# Tuning a nanobody against 7,8-dihydroneopterin aldolase

An exposed glutamate, its negative charge projecting from a helix, marks this site on bacterial 7,8-dihydroneopterin aldolase, an enzyme of folate biosynthesis. Nearby are an aspartate and a patch of hydrophobic side chains. The binder is a nanobody, and a script chooses its mutations. All structures and changes in binding here come from computation, not from measurement.

Target sequence: MADDIIRIRNMRFYAYHGLFPEENTLGQQFEVDVEILGAFEGWAEHGENPDFTKVEGAVNYPEVYDLVNGIVTGERFGLVESLADRLITSIQDTFGVNRLIVRVRKPNPPVPAQFDGIEVEVSRGLD

Starting nanobody: QVQLVESGGGLVQPRGSLRLSCAASGFTDGILRMSWYRQAPGKEREMVSTIYINAGVTNYSDSVKGRFTISRDNAKNTVYLHMNSLKPEDTAVYYCNARRKRVEPWGQGTQVTVSS

Folding the sequences together gives this model.
């Protein structure tokens, strides 16, 4: 079956994750994407004022943002992979979603390298 | 049949502390999140703090960050707001709110008054 997707695109945070002392003391920008897969065929029938809690598969994206913000700005991880794992597990457990993708980026890490930063992508339930 | 009952409000001096409690009952499905809101006279109700139950993630408004702590006692199905370094501008009715998939109940509110 083809999957429909809702994307919460490029949530931006200033945070202090990383193994380098400069990352822990100076901080840097982090970017997060969340994609939740579903099937929206027939959802037009819910109309203008649906009971959101009765729409199977519906996700309250302000709460997803709030959860992501709480983790990224309120917790610390050495590895971006660990931050991504914490995010995807928490979203899955909190919202009961089974198929999702999380991407975490350090667009400007403090390293003497010429690239567009790093990105970690993790997924659950995609086969 | 879901009920939230706040307690612990009262009169306190500036720089004092209070602990608010919100006891939840009648939940048969898990609670997604619990939040504290407050409403001062003549102002709109505002978010104070939220806890996402399964993940243990907490959020705070900028005005209370560093002074207030939200926590949960899983054994008693109770959420606490530990309020320290209280200021006169913290004076408000504090409300507990919970989110389940189908309902978003509110408590009755508990008055907190910070004055000399």
């Amino acid at each position: 079956m083809a999957d429909d997707i809702i994307r919460i695109r490029n949530m931006r945070f200033y945070a202090y994750h990383g193994l380098f002392p400069e990352e822990n003391t100076l901080g840097q920008q982090f970017e997060v994407d969340v994609e939740i897969l579903g099937a929206f065929e027939g959802w037009a029938e819910h109309g203008e004022n649906p009971d959101f809690t009765k729409v199977e598969g519906a996700v309250n994206y302000p709460e997803v943002y709030d959860l992501v913000n709480g983790i990224v700005t309120g917790e610390r991880f050495g590895l971006v992979e660990s931050l991504a794992d914490r995010l995807i597990t928490s979203i899955q457990d909190t919202f009961g979603v089974n198929r999702l993708i999380v991407r975490v980026r350090k667009p400007n890490p403090p390293v003497p390298a010429q690239f567009d930063g790093i990105e970690v992508e993790v997924s659950r339930g995609l086969d | 049949q879901v009920q939230l009952v706040e307690s612990g409000g009262g009169l306190v001096q500036p720089r004092g502390s209070l602990r608010l409690s919100c006891a939840a009952s009648g939940f048969t499905d898990g609670i997604l999140r619990m939040s504290w809101y407050r409403q001062a006279p003549g102002k709109e109700r505002e978010m104070v703090s939220t806890i996402y139950i399964n993940a243990g993630v907490t959020n705070y408004s900028d005005s209370v960050k560093g002074r207030f702590t939200i926590s949960r006692d899983n054994a008693k199905n109770t959420v606490y707001l530990h309020m320290n370094s209280l200021k006169p501008e913290d004076t408000a009715v504090y409300y507990c709110n919970a989110r389940r998939k189908r309902v978003e109940p509110w408590g009755q509110g508990t008055q907190v008054t910070v004055s000399s």

Residues are numbered sequentially along each chain, not by an antibody scheme. In the starting model, the nanobody's Arg33 (CDR1) and Arg99 (CDR3) form salt bridges with target Glu63. CDR2 lies across the target helices that carry Asp66, Leu67, Ile71 and Asp93, while CDR3 reaches toward target Thr53. Each variant is built on the running best and compared with it.

## 1. L32V and A55Y

This pair is predicted to be damaging. In the starting design, Leu32 in CDR1 rests against target Thr94 and Phe95. Ala55 in CDR2 sits against target Ser90 and hydrogen-bonds through its backbone to target Arg86.

The variant cannot be placed reliably on the target, so its contacts are unknown. Valine may be too short, or tyrosine too bulky for a space that holds a methyl group, but neither mutation can be singled out. Both are dropped.

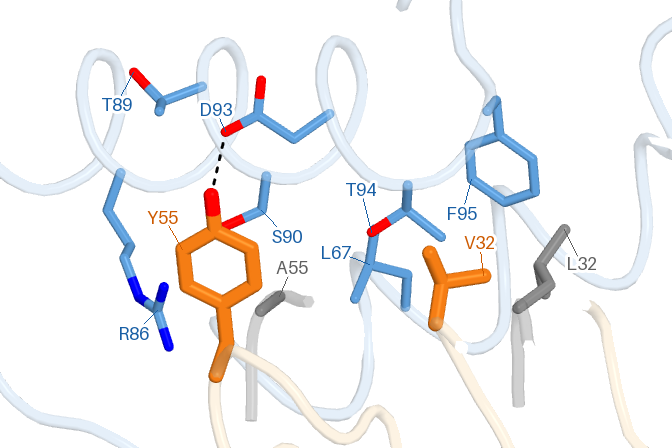
A55Y and L32V near target Arg86, Ser90, Thr94 and Phe95, with old side chains in gray, new ones in orange and target residues in blue. The close-ups each come from a single predicted structure, whose polar contacts are dashed; the text counts only contacts that most of the models share.

## 2. R99L and K101R

These CDR3 mutations are predicted to be tolerated, with no real change. Arg99 gives up its salt bridge to target Glu63, and position 101 loses its backbone hydrogen bond to target Thr53. Neither new residue keeps a consistent contact.

Meanwhile, the nanobody's Tyr52 gains a hydrogen bond to Glu63, which might offset some of the loss. The starting design remains the running best.

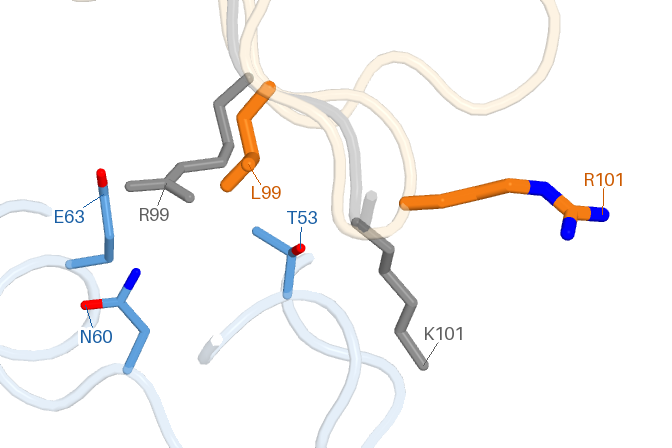
R99L and K101R with target Thr53, Asn60 and Glu63.

## 3. Y52G

Y52G is expected to hurt badly. Tyr52 in CDR2 hydrogen-bonds to target Asp66 and lies against Asp66, Leu67 and Thr94. Tyrosine suits such a mixed surface because it combines a broad ring with a polar hydroxyl.

Glycine offers neither, and the modelling finds no dependable binding arrangement. The likely cause is the loss of a central anchor, so Tyr52 stays.

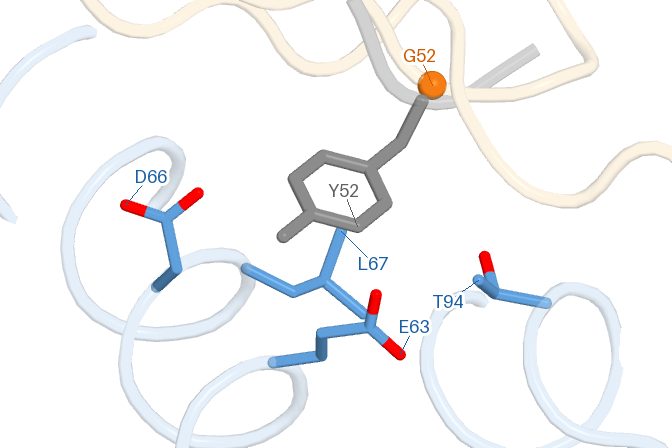
Y52G laid onto the earlier design's pose, with target Glu63, Asp66, Leu67 and Thr94.

## 4. V57G and K101G

The double glycine variant is predicted to be damaging. Val57 in CDR2 normally covers target Leu67, Gly70 and Ile71, a nonpolar patch well matched to a compact branched side chain. Lys101 in CDR3 contacts target Thr53 through its backbone.

No trustworthy pose emerges. Uncovering the patch could be responsible, as could the extra flexibility that glycine gives both loops. The two effects cannot be separated, and neither mutation is kept.

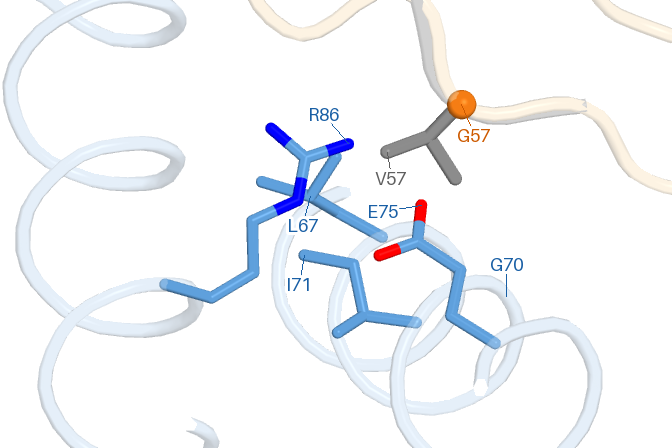
V57G laid onto the earlier design's pose, with target Leu67, Gly70 and Ile71.

## 5. R102N

R102N is expected to help. Arg102 in CDR3 makes a backbone hydrogen bond to target Thr53, but it also brings a positive charge close to target Lys54. Asn102 is neutral and only brushes target Pro50, Asp51 and Phe52.

Since the hydrogen bond goes and the new contacts are light, relief of charge repulsion is the most plausible source of the gain. This variant becomes the running best.

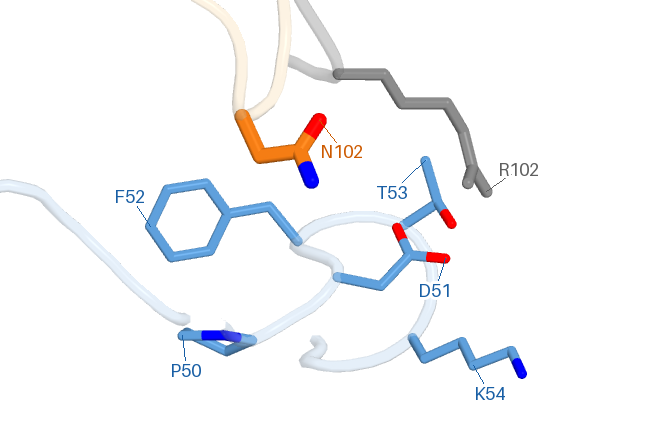
R102N beside target Pro50, Asp51, Phe52, Thr53 and Lys54.

## 6. N54K

Lysine at nanobody position 54 is predicted to be advantageous. The original CDR2 asparagine hydrogen-bonds to the backbone of target Asp93, whereas Lys54 lies against that residue without the bond.

No salt bridge appears in the model. Still, a positive side chain beside an aspartate may be favorable even without a fixed pairing. N54K joins R102N in the running best.

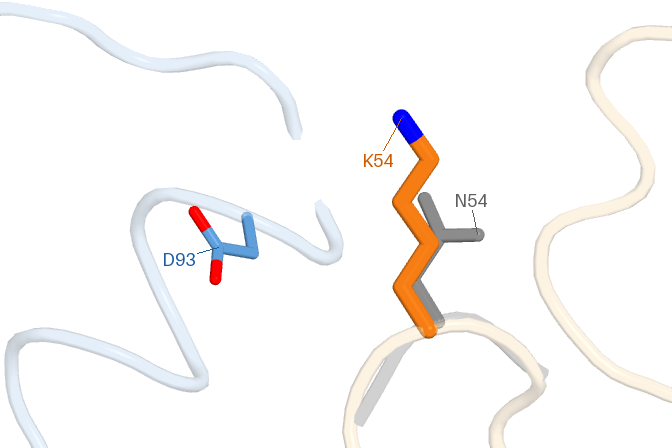
N54K next to target Asp93.

## 7. L32I and N59T

Together, these mutations are expected to help. In CDR1, Ile32 only grazes target Thr94 and Phe95, where leucine made fuller contact. In CDR2, Thr59 keeps a hydrogen bond and close contact with target Asp66 but lacks the asparagine's bond to that residue's backbone. The nanobody's Ala55 also loses contact with target Ser90.

The interface looks leaner, so the contacts do not explain the gain. Both new residues are beta-branched and might steady their loops, though neither can take the credit alone. Both are carried forward.

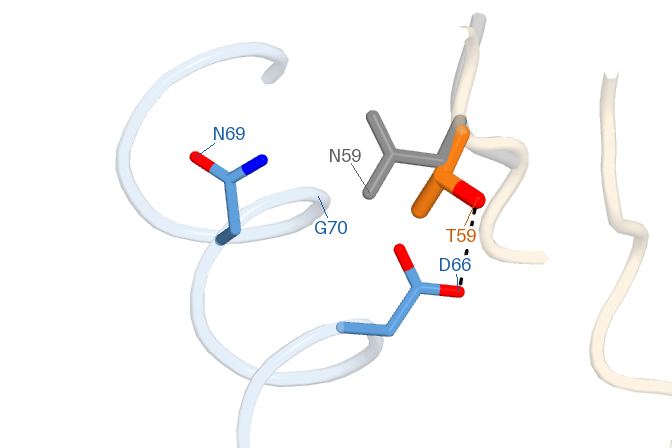
N59T with target Asp66, Asn69 and Gly70.

## 8. N102M

N102M is predicted to be tolerated, leaving things about where they were. In the running best, Asn102 has settled against target Phe52. Methionine keeps that contact and extends to target Ala58, and the nanobody's Ala55 regains its contact with target Ser90.

The extra contact brings no clear benefit. That two quite different neutral residues perform alike fits the idea that removing the positive charge is what matters here. Asn102 is retained.

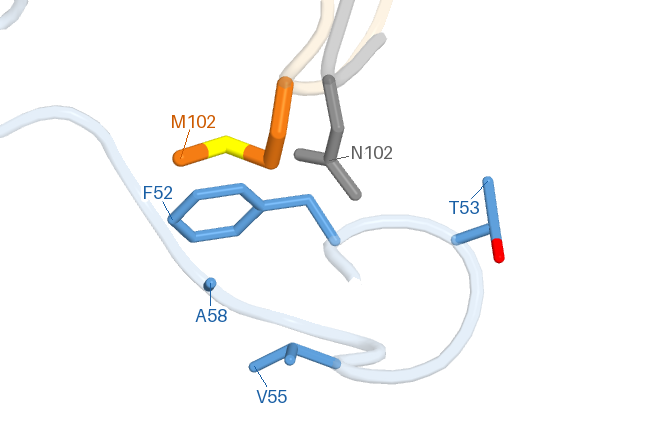
N102M with target Phe52, Thr53, Val55 and Ala58.

## 9. T59Y and R99Y

Introducing these two tyrosines is expected to hurt. Tyr59 reaches further than threonine, hydrogen-bonding to target Asn69 and to the backbones of Asp66 and Gly70. Tyr99 hydrogen-bonds to target Asn60 and touches Glu63, but cannot reproduce arginine's salt bridge.

Elsewhere, the nanobody's Ile32 and Lys54 gain contact with target Phe95 and Thr94, respectively, while its Tyr52 switches hydrogen-bond partner from target Asp66 to Glu63. The new contacts apparently fail to repay what is lost, and the pair is discarded.

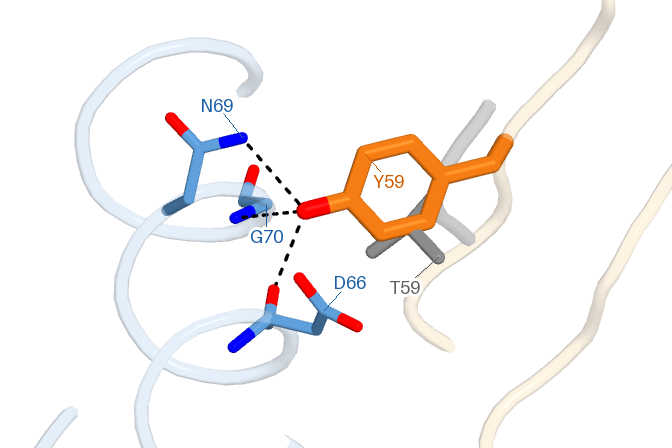
T59Y with target Asp66, Asn69 and Gly70.

## 10. R99Q

On its own, R99Q is predicted to be damaging. Arg99 lies along target Glu63 and pairs with its charge, while the shorter, neutral glutamine hardly reaches it.

This suggests that the salt bridge is useful in the running best, which keeps Arg99. It is not an absolute requirement, since leucine was tolerated here in variant 2, alongside K101R and in an earlier background.

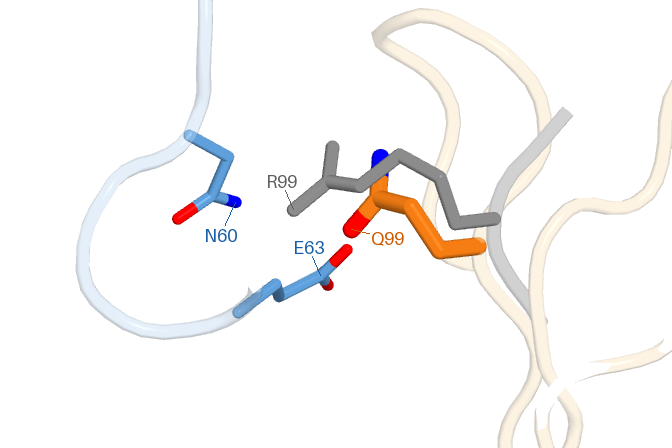
R99Q with target Asn60 and Glu63.

## 11. I32L and Y52H

This combination is predicted to be severely damaging. Leu32 makes only faint contact with target Thr94. His52 preserves the tyrosine's hydrogen bond to target Asp66 and its contacts with Asp66 and Leu67. The nanobody's Glu104, however, now sits near target Glu63, bringing two negative charges together.

The contacts at the mutated positions do not account for so large a drop. The smaller, more polar histidine ring may fit less well, and the repulsion may contribute, but I32L cannot be excluded. Neither mutation is adopted.

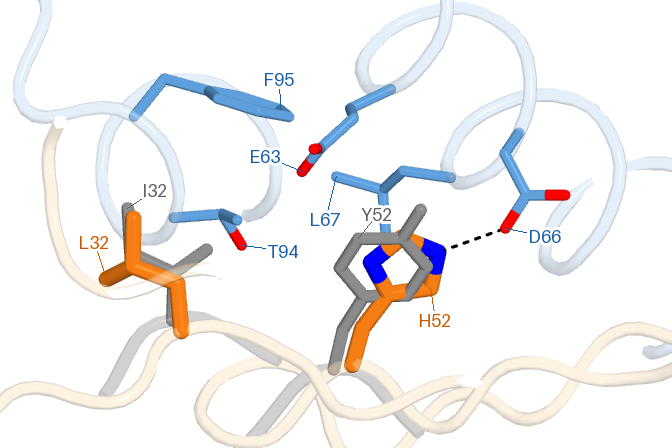
Y52H and I32L with target Glu63, Asp66, Leu67, Thr94 and Phe95.

## 12. Y52T

Threonine at position 52 is expected to hurt a great deal. The tyrosine it replaces bonds to target Asp66 while covering Leu67, and without it the nanobody has no convincing placement.

Threonine does have a hydroxyl, but on a much shorter side chain. The position therefore seems to need tyrosine's reach and ring as well, and the running best is unchanged.

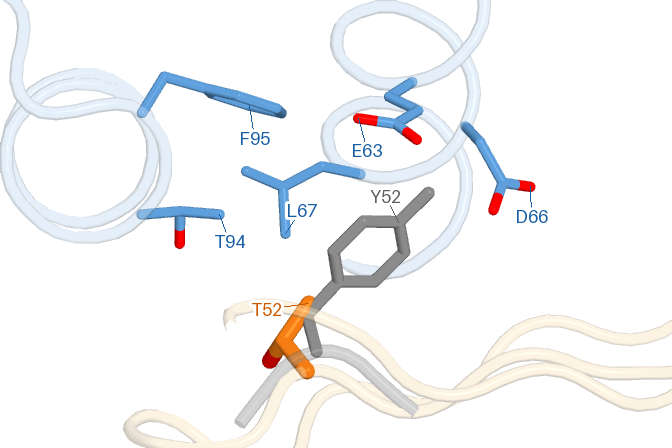
Y52T laid onto the earlier design's pose, with target Glu63, Asp66, Leu67, Thr94 and Phe95.

## 13. Y52P

Y52P is predicted to be highly damaging. Proline has no hydroxyl to offer target Asp66, and its small ring is unlikely to cover Leu67 as tyrosine does. It also constrains the CDR2 backbone.

The pose is again too uncertain to read. Given the glycine and threonine results, losing the tyrosine could be explanation enough. Tyr52 remains.

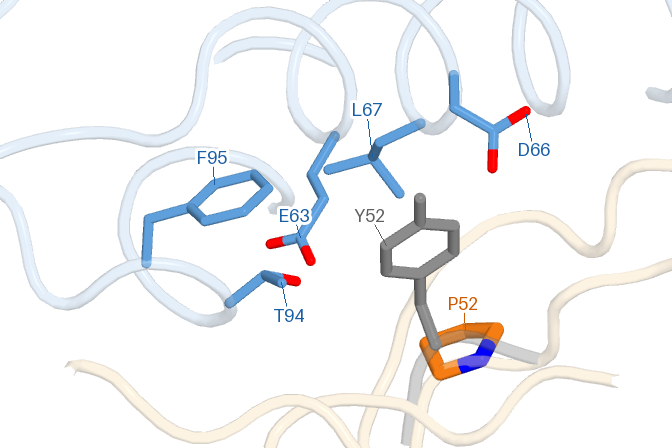
Y52P laid onto the earlier design's pose, with target Glu63, Asp66, Leu67, Thr94 and Phe95.

## 14. R33I and T50S

These mutations are expected to hurt substantially. Ile33 still touches target Glu63, but puts a hydrocarbon where Arg33 supplied a salt bridge. In CDR2, Ser50 loses the threonine's light contact with target Asp66.

The disturbance spreads: the nanobody's Tyr52 and Thr59 both lose their hydrogen bonds to Asp66, although Tyr52 gains contact with target Thr94. Arg33 may help hold CDR2 in register, but T50S could share the blame. Both mutations are left behind.

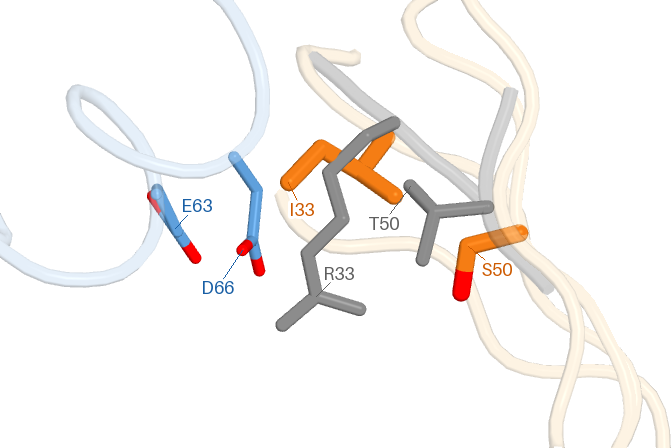
R33I and T50S with target Glu63 and Asp66.

## 15. R99Y

As a single mutation, R99Y is predicted to be damaging. The salt bridge to target Glu63 disappears, and Tyr99 only skims target Phe52 and Asn60. The nanobody's Tyr52 picks up a hydrogen bond to Glu63, evidently not enough to compensate here.

This agrees with R99Q, and shows that R99Y could account for the setback in variant 9 without any harm from T59Y. Arg99 stays.

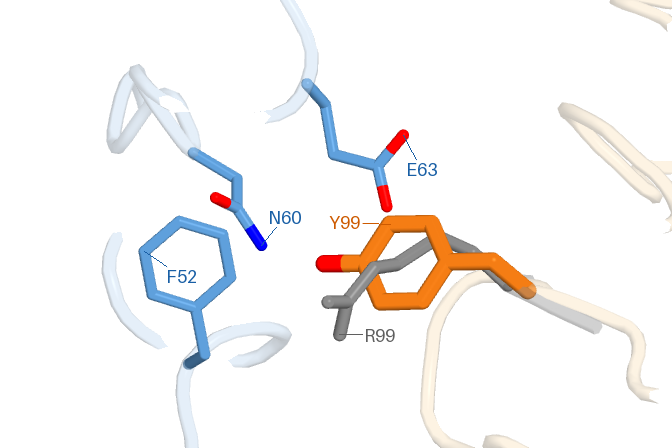
R99Y with target Phe52, Asn60 and Glu63.

## What this target wants from a binder

The best design overall is variant 7, which carries L32I, N54K, N59T and R102N. It is predicted to bind far better than the starting nanobody, and its modelled interface is of moderate confidence.

Final nanobody: QVQLVESGGGLVQPRGSLRLSCAASGFTDGIIRMSWYRQAPGKEREMVSTIYIKAGVTTYSDSVKGRFTISRDNAKNTVYLHMNSLKPEDTAVYYCNARRKNVEPWGQGTQVTVSS

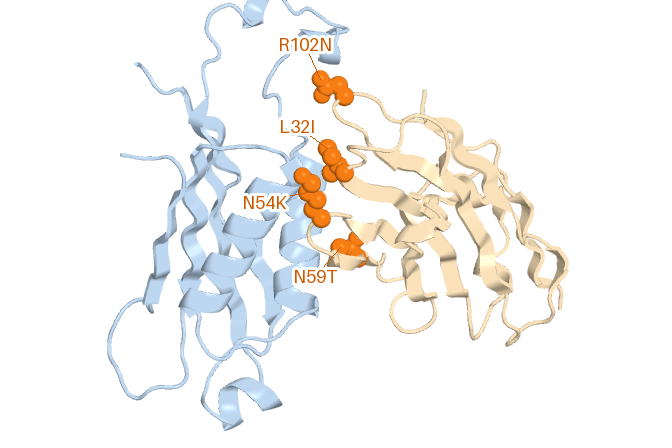
The whole final complex, with the target in pale blue, the nanobody in pale orange and side chains that differ from the start as orange spheres.

Above all, the predictions favor tyrosine at nanobody position 52, bonding to target Asp66 and covering Leu67. Every variant that replaces it fares far worse. They also favor arginines at 33 and 99 facing target Glu63, although the evidence for Arg33 comes from a double mutation and the value of Arg99 depends on context.

Around this core, the models favor Lys54 beside target Asp93 and a neutral residue at 102 near target Phe52 and Lys54. Ile32 and Thr59 are supported as a pair, with the threonine bonding to Asp66. More tentatively, position 55 should stay small next to target Arg86, and position 57 hydrophobic over Leu67, Gly70 and Ile71.

The predictions argue against shrinking Tyr52, placing positive charge near target Lys54, or trading the salt bridges at Glu63 for neutral contacts. At this site, matching charge and preserving the tyrosine anchor appear to matter more than adding contacts.